Nanobody variants against a bacterial four-helix bundle protein

The target was a four-helix bundle protein from Bacteria, and the binder was a nanobody, numbered sequentially along the chain.

Target sequence: MKGDDIAERLLDFSARIVKLANALPKSTVGMHVCGQIVRSGTSAGANYEEARGAESKSDFVHKLAISLKELRETRYWLKVISRTELIAPARMRRITQEADELCRIVSKSISTVRQRKPNAEKRR

Starting nanobody sequence: QVQLVESGGGLVQAGDSLRLSCAASGRISSNSAAGWFRQALGKEREFVAVIFGTANRAYYTDSVKGRFTISRDNAKNTVYLQMNSLKPEDTAVYYCAREGGNAAFYDPFPSDYAYWGQGTQVTVSS

Folding the sequences together gives this model.
């Protein structure tokens, strides 16, 4: 059930990102970061769900790569929030760690799939 | 009106185990963050454990990691704290808490929680 656990974890992460974005200052800078991190932070989980419905290994890897790209962007914005103290850095520690862990999980999933033996059908 | 009722506290010996329960009544989301805090005599209330989200992510203060386990039963709207290998330093009043509006933060402070129980005493003798 590892894929189901990851999908739920990404859903929880998306919910936390939305709530975190609501805690950003209503300044021009705060609203800009809010828009960026909500888009990337919720897209990561959405693309992971798309990957779970993939019809080929190639499609699966492609969709996971998009999810990973969105996670890496989300991690970047979390670091920006912390570095600029738009939210107190002490409150940013574990959500940034979660973003890091999710990046590693999805990256490992891609590597694992790419190391599988080629489909025998393609040799015919 | 939301009420939280803790149970399971008591006097035990070092090395013993206890299981705390916290039953919620009233309107509270079963998916909201649920946590345990403790307050030793003469000290500030400190975070012990939190369980959050549909994936049941759990976080612990360093001093209880590996010894305490938080869990929940959403059907019973109840949160548990299994406390193993208890030490005299664990002696405190233990409070159950449920979040109100600050679910965004995994590093919970007491101010993040809107609903609190009355507390249950845990005393660990050496």
């Amino acid at each position: 059930m590892k894929g189901d656990d990851i999908a739920e974890r990404l859903l929880d992460f998306s919910a936390r990102i939305v709530k975190l974005a609501n805690a950003l200052p209503k300044s021009t800078v705060g609203m800009h970061v809010c828009g960026q991190i909500v888009r990337s932070g919720t897209s990561a989980g959405a693309n992971y769900e798309e990957a779970r419905g993939a019809e080929s290994k190639s499609d699966f890897v492609h969709k996971l790569a998009i999810s990973l790209k969105e996670l890496r962007e989300t991690r970047y914005w979390l670091k920006v929030i912390s570095r600029t103290e738009l939210i107190a850095p002490a409150r940013m520690r574990r959500i940034t760690q979660e973003a890091d862990e999710l990046c590693r999980i999805v990256s490992k999933s891609i590597s694992t799939v790419r190391q599988r033996k080629p489909n025998a059908e393609k040799r015919r | 009106q939301v009420q939280l009722v803790e149970s399971g506290g008591g006097l035990v010996q070092a090395g013993d185990s206890l299981r705390l329960s916290c039953a919620a009544s009233g309107r509270i989301s079963s998916n909201s963050a649920a946590g345990w805090f403790r307050q030793a005599l003469g000290k500030e209330r400190e975070f012990v454990a939190v369980i959050f989200g549909t994936a049941n992510r759990a976080y612990y203060t360093d001093s209880v990691k590996g010894r305490f386990t938080i869990s929940r039963d959403n059907a019973k709207n109840t949160v548990y704290l299994q406390m193993n290998s208890l030490k005299p330093e664990d002696t405190a009043v233990y409070y159950c808490a449920r979040e109100g509006g600050n679910a965004a933060f995994y590093d919970p402070f007491p101010s993040d929680y809107a609903y609190w129980g009355q507390g249950t005493q845990v005393t660990v003798s050496s």

Nothing here was measured in a laboratory: the structures were computed, and each effect on binding was judged from a structure prediction model's rating of the interface.

1. Binding of the target by this binder after P108E was predicted to have improved over the starting sequence. Position 108 lies in CDR3, and the original Pro108 could not be placed with confidence. Its replacement, Glu108, formed a salt bridge with the target's helical Arg93 and Arg94. A negative side chain facing two positive ones probably accounts for the gain. Glu108 was carried forward into the parent sequence.

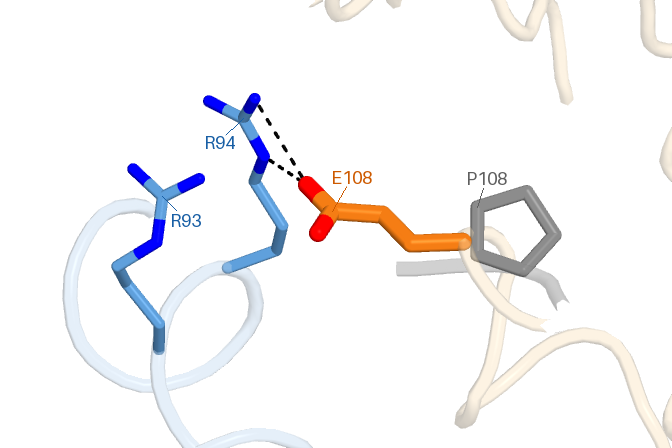
Close-up of P108E, with the old side chain in gray, the new one in orange and target residues Arg93 and Arg94 in blue. Dashes in these pictures mark polar contacts in a single prediction; the text goes by what most predictions agree on, which may be fewer bonds.

2. The Y106F variant was set against the parent sequence, and its predicted binding was found to be indistinguishable. Tyr106, in CDR3, had no steady contact with the target, whereas Phe106 lay against target Arg16. Elsewhere, binder Glu99 lost its salt bridge with target Lys19. Neither change appeared to matter much to the prediction. The parent sequence kept Tyr106.

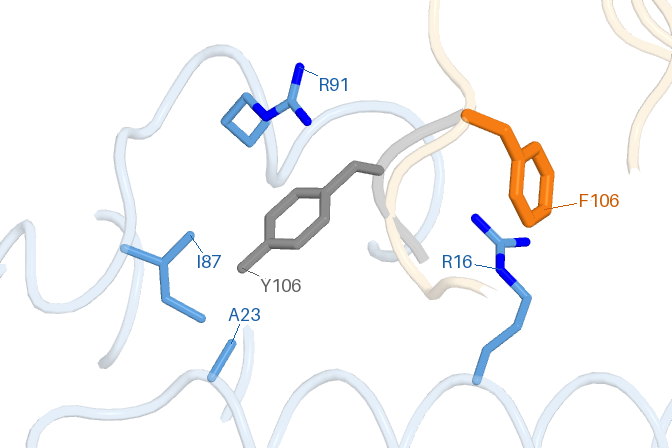
Close-up of Y106F, with target residues Arg16, Ala23, Ile87 and Arg91.

3. Were the binder to take on D112K, the predicted result would be a large loss of binding. In the parent sequence, Asp112 of CDR3 formed a salt bridge with target Arg91. Lys112 could not be placed with confidence. The likely reason is charge: lysine is positive, as is Arg91, so attraction would give way to repulsion. Asp112 was retained.

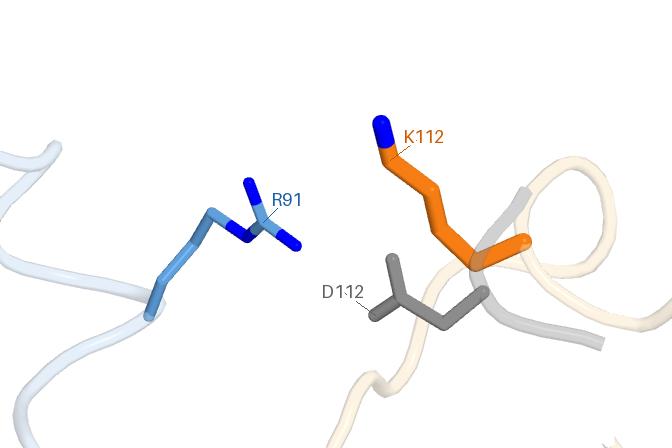
Close-up of D112K, with target residue Arg91.

4. It is R57Y whose consequences were examined next: predicted binding worsened. Arg57, in CDR2, formed a salt bridge with target Glu98 and Glu101, but also lay against target Arg9, a residue of like charge. Tyr57 gave up the salt bridge, hydrogen-bonded to Arg9 and rested against Arg9 and Asp12. With contacts both lost and gained, the model does not show clearly why the balance was unfavorable. Arg57 stayed.

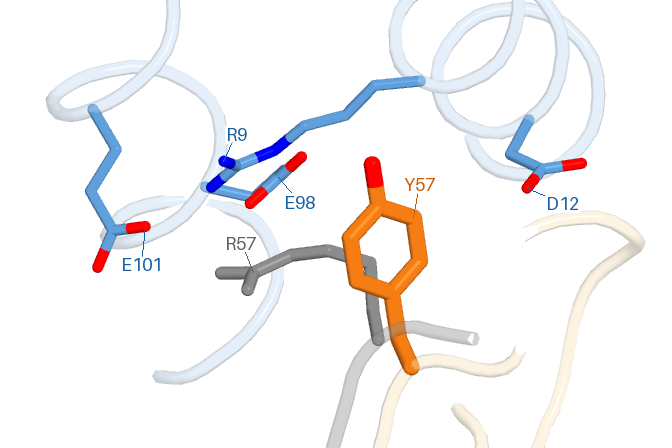
Close-up of R57Y, with target residues Arg9, Asp12, Glu98 and Glu101.

5. Binding-wise, the G53S/R57Y variant was predicted to be impaired relative to the parent sequence. Both positions are in CDR2. Gly53 had only a marginal contact with target Asp12, while Arg57 had its salt bridge with Glu98 and Glu101 and its contact with Arg9. Neither Ser53 nor Tyr57 was placed confidently. R57Y had already been unfavorable alone, so the effect of G53S cannot be separated. Neither replacement was kept.

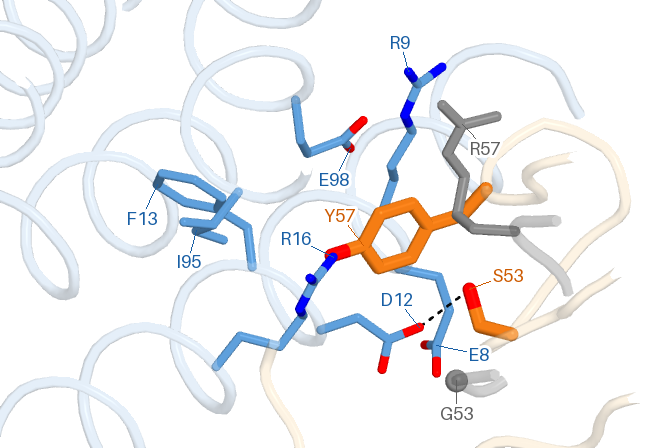
Close-up of G53S/R57Y, with target residues Glu8, Arg9, Asp12, Phe13, Arg16, Ile95 and Glu98.

6. Binding to the target after F52Q/Y59D was reduced, according to the prediction. In CDR2, Phe52 lay against target Arg16, and Gln52 still did. Tyr59 had hydrogen-bonded to Arg16 and rested against Arg94; Asp59 kept only a slight contact with Arg94. Framework Phe47 gained a contact with Arg94. The shorter Asp59 may have reached too little of the target, although the pair does not isolate its effect. The parent sequence was unchanged.

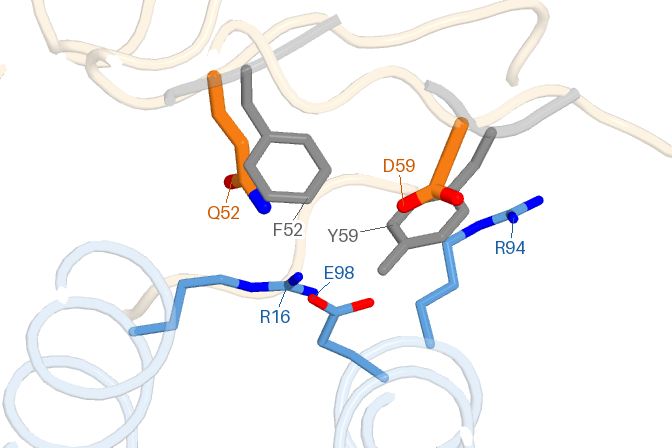
Close-up of F52Q/Y59D, with target residues Arg16, Arg94 and Glu98.

7. Binding of the target by this binder after F105Q/E108A was predicted to have deteriorated. Phe105, in CDR3, had lain against target Leu20 and Ile87; Gln105 instead contacted Arg91 and hydrogen-bonded to its backbone. Ala108 lost the salt bridge with Arg93 and Arg94, keeping a slight touch on Arg94. Ala104 gained contact with Leu20. Loss of hydrophobic contact and of charge pairing may both have contributed. Phe105 and Glu108 remained.

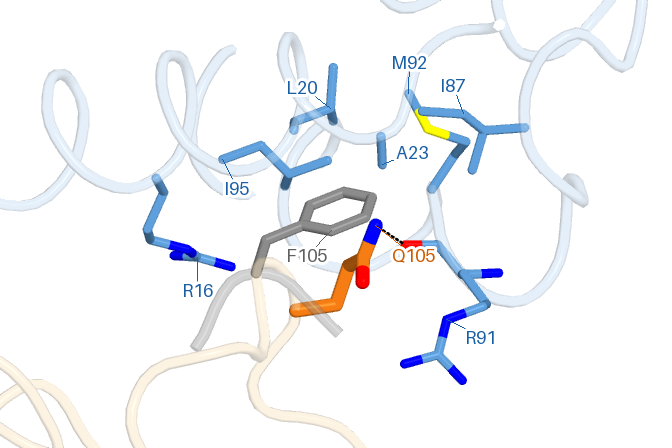
Close-up of F105Q, with target residues Arg16, Leu20, Ala23, Ile87, Arg91, Met92 and Ile95.

8. The F52M/Y59L variant was set against the parent sequence, and its predicted binding was found to be far inferior. These CDR2 replacements exchanged two aromatic side chains for flexible aliphatic ones. Phe52 had contacted Arg16, and Tyr59 had engaged Arg16 and Arg94; neither Met52 nor Leu59 was placed confidently. Loss of aromatic surface against the arginines is a plausible reason, but the two effects are not separated. Both original residues were kept.

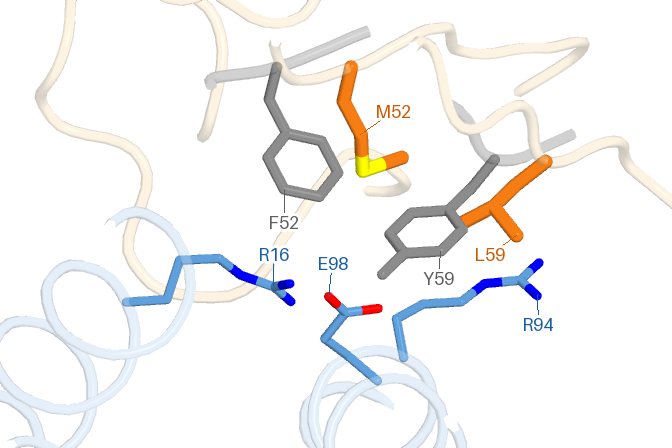
Close-up of F52M/Y59L, with target residues Arg16, Arg94 and Glu98.

9. Were the binder to take on F109Q/D112Y, the predicted result would be a large loss of binding. Phe109, in CDR3, had rested against target Ala90 and Arg91, and nearby Asp112 had formed its salt bridge with Arg91. Neither Gln109 nor Tyr112 was placed confidently. The pair removed a hydrophobic side chain and a negative charge together, so the loss cannot be assigned to either. The parent sequence stood.

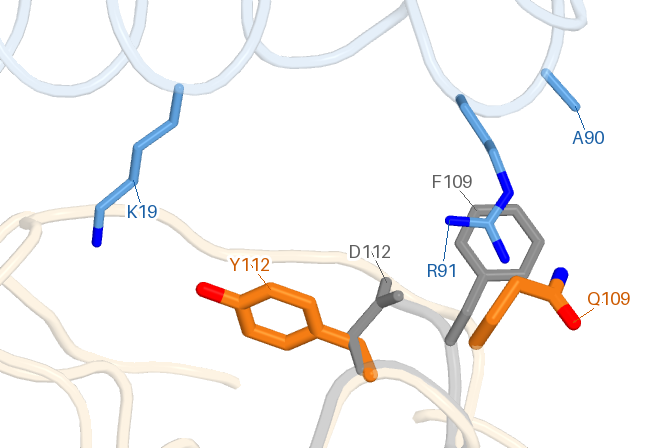
Close-up of F109Q/D112Y, with the variant laid onto the earlier design's pose and target residues Lys19, Ala90 and Arg91.

10. It is E99D whose consequences were examined next: predicted binding held at about the parent level. Glu99, in CDR3, formed a salt bridge with target Lys19. Asp99 carries the same charge on a shorter side chain and made only slight contact with Lys19. This salt bridge therefore appeared to contribute little to the predicted binding, in keeping with its loss in the Y106F variant. Glu99 was retained.

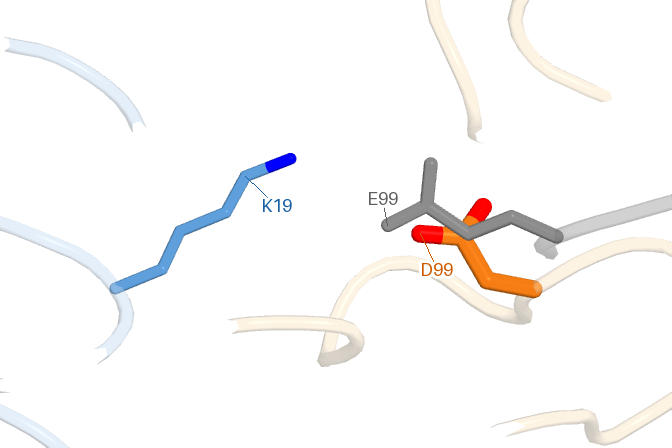
Close-up of E99D, with target residue Lys19.

11. Binding-wise, the E99N/F105Y variant was predicted to be impaired. In CDR3, Glu99 had paired with target Lys19, and Phe105 had lain against Leu20 and Ile87. Neither Asn99 nor Tyr105 was placed confidently. Tyrosine adds a polar hydroxyl to the ring, which may suit a hydrophobic contact less well, but the combined replacements leave that unproven. Both parent residues were kept.

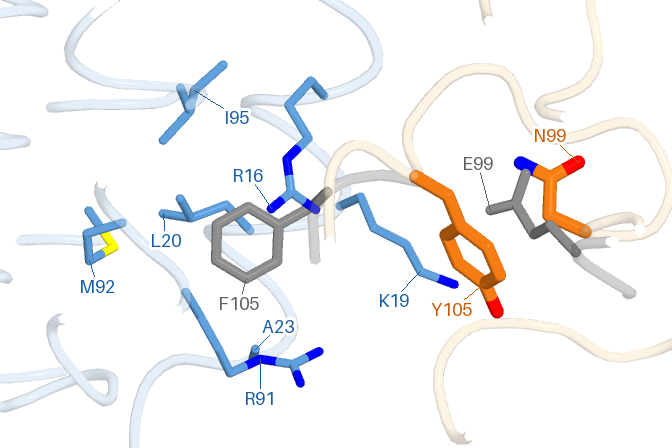
Close-up of E99N/F105Y, with target residues Arg16, Lys19, Leu20, Ala23, Arg91, Met92 and Ile95.

12. Binding to the target after D112Y was reduced, according to the prediction. Tyr112 lost the salt bridge with Arg91 and lay against Arg16 instead, as the whole pose shifted. Phe105 moved onto Arg16 and Arg94, and the backbone of Ala104 hydrogen-bonded to Asp12. Phe52 lost Arg16, while Thr54 lost its hydrogen bonds to Glu8 and Asp12. The missing negative charge probably contributed. Asp112 stayed.

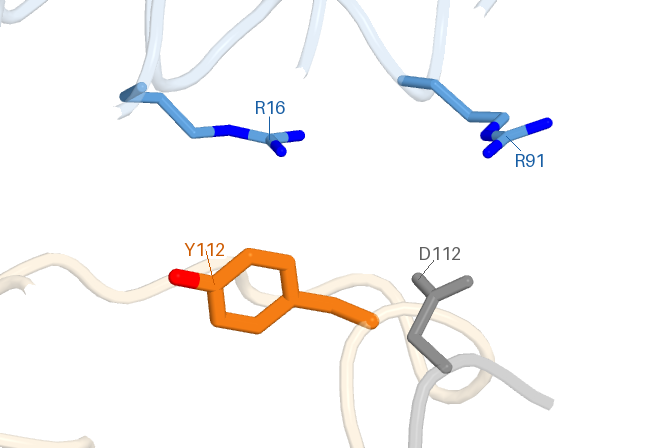
Close-up of D112Y, with target residues Arg16 and Arg91.

13. Binding of the target by this binder after Y106K/E108Q was predicted to have deteriorated greatly. Tyr106 had no steady target contact, but Glu108 formed the salt bridge with Arg93 and Arg94. Neither Lys106 nor Gln108 was placed confidently. The pair added a positive charge and removed a negative one beside an arginine-rich surface, a likely source of the loss. Neither was carried forward.

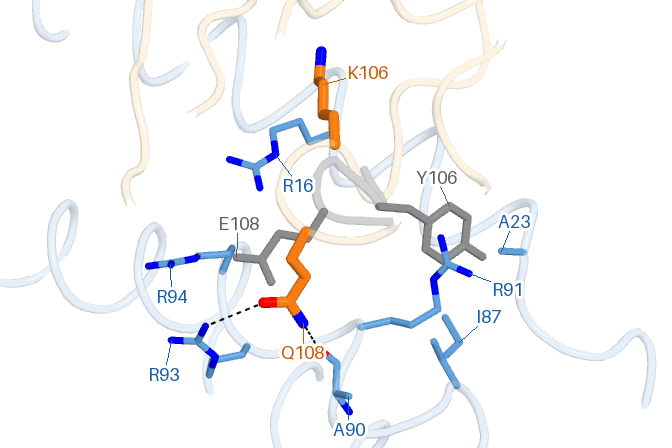
Close-up of Y106K/E108Q, with target residues Arg16, Ala23, Ile87, Ala90, Arg91, Arg93 and Arg94.

14. The T54A/Y106A variant was set against the parent sequence, and its predicted binding was found to be superior. Ala54, in CDR2, lost the side-chain hydrogen bond to target Glu8 but kept the backbone one to Asp12. In CDR3, Ala106 settled against Arg91, where Tyr106 had made no steady contact. Tyr59 lost its hydrogen bond to Arg16. The smaller side chains may have allowed a closer fit, with credit unassigned between them. Both alanines entered the parent sequence.

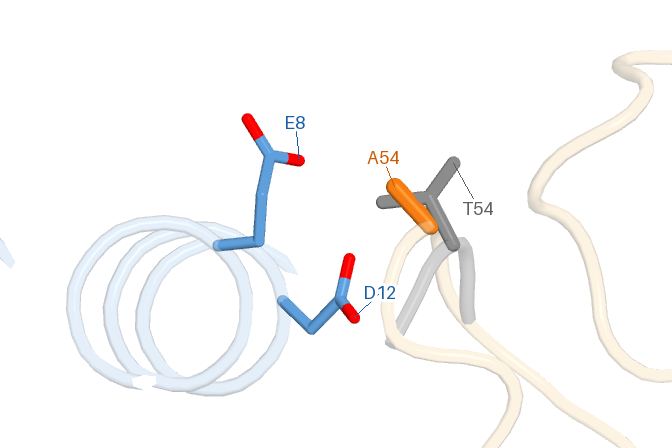
Close-up of T54A, with target residues Glu8 and Asp12.

15. Were the binder to take on F52P/A103P, the predicted result would be a large loss of binding. Pro52 still contacted Arg16. In CDR3, Ala103 had rested against target Ala23 and made a backbone hydrogen bond to Arg91; Pro103 touched Asn22 instead. Ala55 also lost its contact with Arg9 and its backbone hydrogen bond to Asp12. Proline's rigidity may have disturbed the loops, though neither replacement was tested alone. The parent sequence was unchanged.

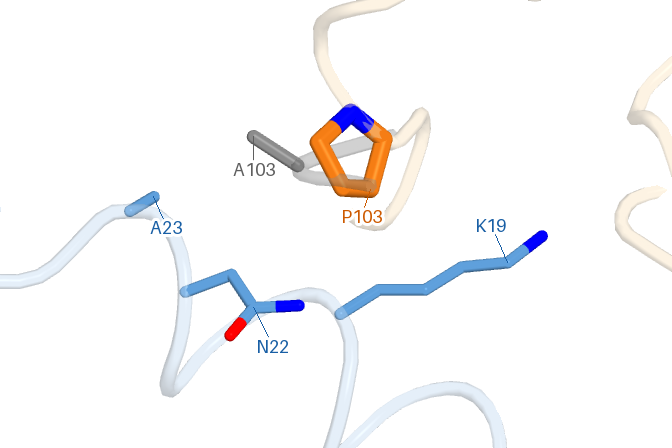
Close-up of A103P, with target residues Lys19, Asn22 and Ala23.

16. It is R57S/D107L whose consequences were examined next: predicted binding improved greatly. Ser57 gave up the salt bridge with Glu98 and Glu101 and only grazed Arg9. In CDR3, Leu107 gave up Asp107's salt bridge with Arg16. Tyr59 then hydrogen-bonded to Arg16 and lay against it, and Ala103 gained contact with Asn22. Arg16 may have become freer to engage Tyr59, but the contacts do not fully explain so large a gain or divide the credit. Both replacements were carried forward.

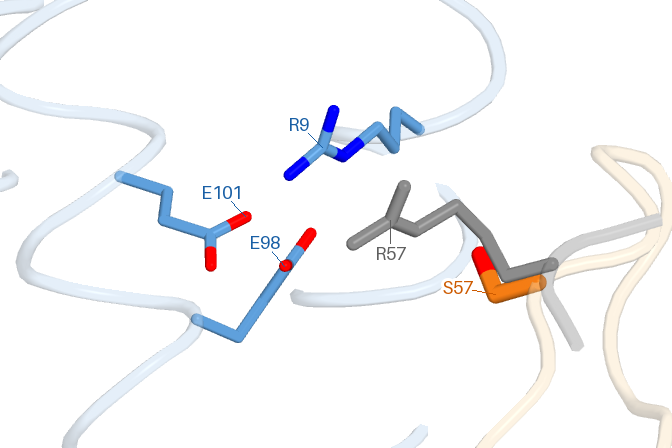
Close-up of R57S, with target residues Arg9, Glu98 and Glu101.

17. Binding-wise, the F105L variant was predicted to be severely impaired. Phe105 had lain against Lys19, Leu20, Ala23, Ile87, Arg91, Met92 and Ile95; Leu105 reached only Leu20 and Ile87. Its backbone hydrogen bond to Arg16 survived. Tyr59 lost contact with Arg16, Ala103 with Asn22, and Asn102 its backbone hydrogen bond to Asn22. Leucine is hydrophobic but smaller and not aromatic, which probably explains the lost coverage. Phe105 was kept.

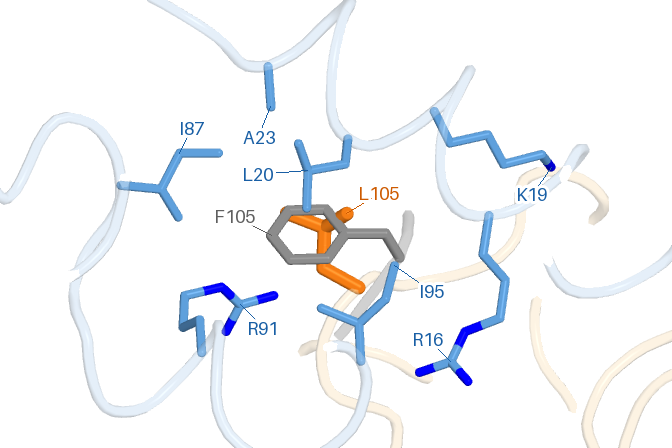
Close-up of F105L, with target residues Arg16, Lys19, Leu20, Ala23, Ile87, Arg91 and Ile95.

18. Binding to the target after A55I/Y59H was greatly reduced, according to the prediction. Ala55, in CDR2, had rested against Glu8 and Arg9 and made a backbone hydrogen bond to Asp12; Ile55 had only a faint contact with Asp5. His59 lost Tyr59's contacts with Arg16 and Arg94. The bulkier Ile55 may not have fitted where alanine did, but the pair leaves the cause open. Neither replacement was kept.

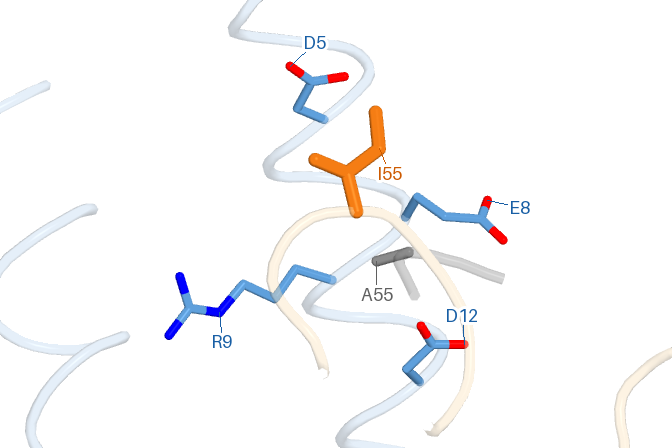
Close-up of A55I, with target residues Asp5, Glu8, Arg9 and Asp12.

The best design overall was the R57S/D107L variant, which also carried P108E, T54A and Y106A. It was predicted to bind far better than the starting nanobody, with a confidently modelled interface.

Final nanobody sequence: QVQLVESGGGLVQAGDSLRLSCAASGRISSNSAAGWFRQALGKEREFVAVIFGAANSAYYTDSVKGRFTISRDNAKNTVYLQMNSLKPEDTAVYYCAREGGNAAFALEFPSDYAYWGQGTQVTVSS

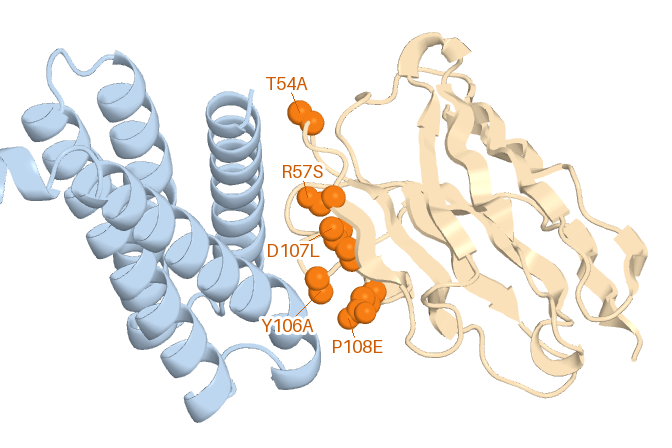
The whole final complex, with the target in pale blue, the binder in pale orange and side chains that differ from the start as orange spheres.

The predictions favor a binder that brings hydrophobic and negatively charged CDR3 side chains to this arginine-rich helical surface. Phe105 is the hydrophobic center, reaching Leu20, Ala23, Ile87, Met92 and Ile95; leucine was far worse alone, and glutamine and tyrosine were worse in combinations. Phe109 covers Ala90 and Arg91, though its replacement was tested only alongside D112Y. Position 112 favors aspartate facing Arg91, with lysine and tyrosine both unfavorable. Position 108 favors glutamate facing Arg93 and Arg94. The Glu99 salt bridge with Lys19 appears dispensable.

In CDR2, an aromatic residue at 52 and tyrosine at 59 are the safer choices against Arg16 and Arg94, although their replacements were always tested in pairs. Small residues are favored at 54 and 55, where the backbone hydrogen-bonds to Asp12, and at 103 and 106 in CDR3; the evidence at these positions also comes from combined replacements. At 57, serine was part of a large predicted gain, while tyrosine was unfavorable. Losing a salt bridge there, or at 107, was compatible with better predicted binding, so charge pairs should be judged individually. The main things to avoid are added positive charge near the arginines, loss of the Phe105 ring, and bulk or proline where small CDR residues meet the helices.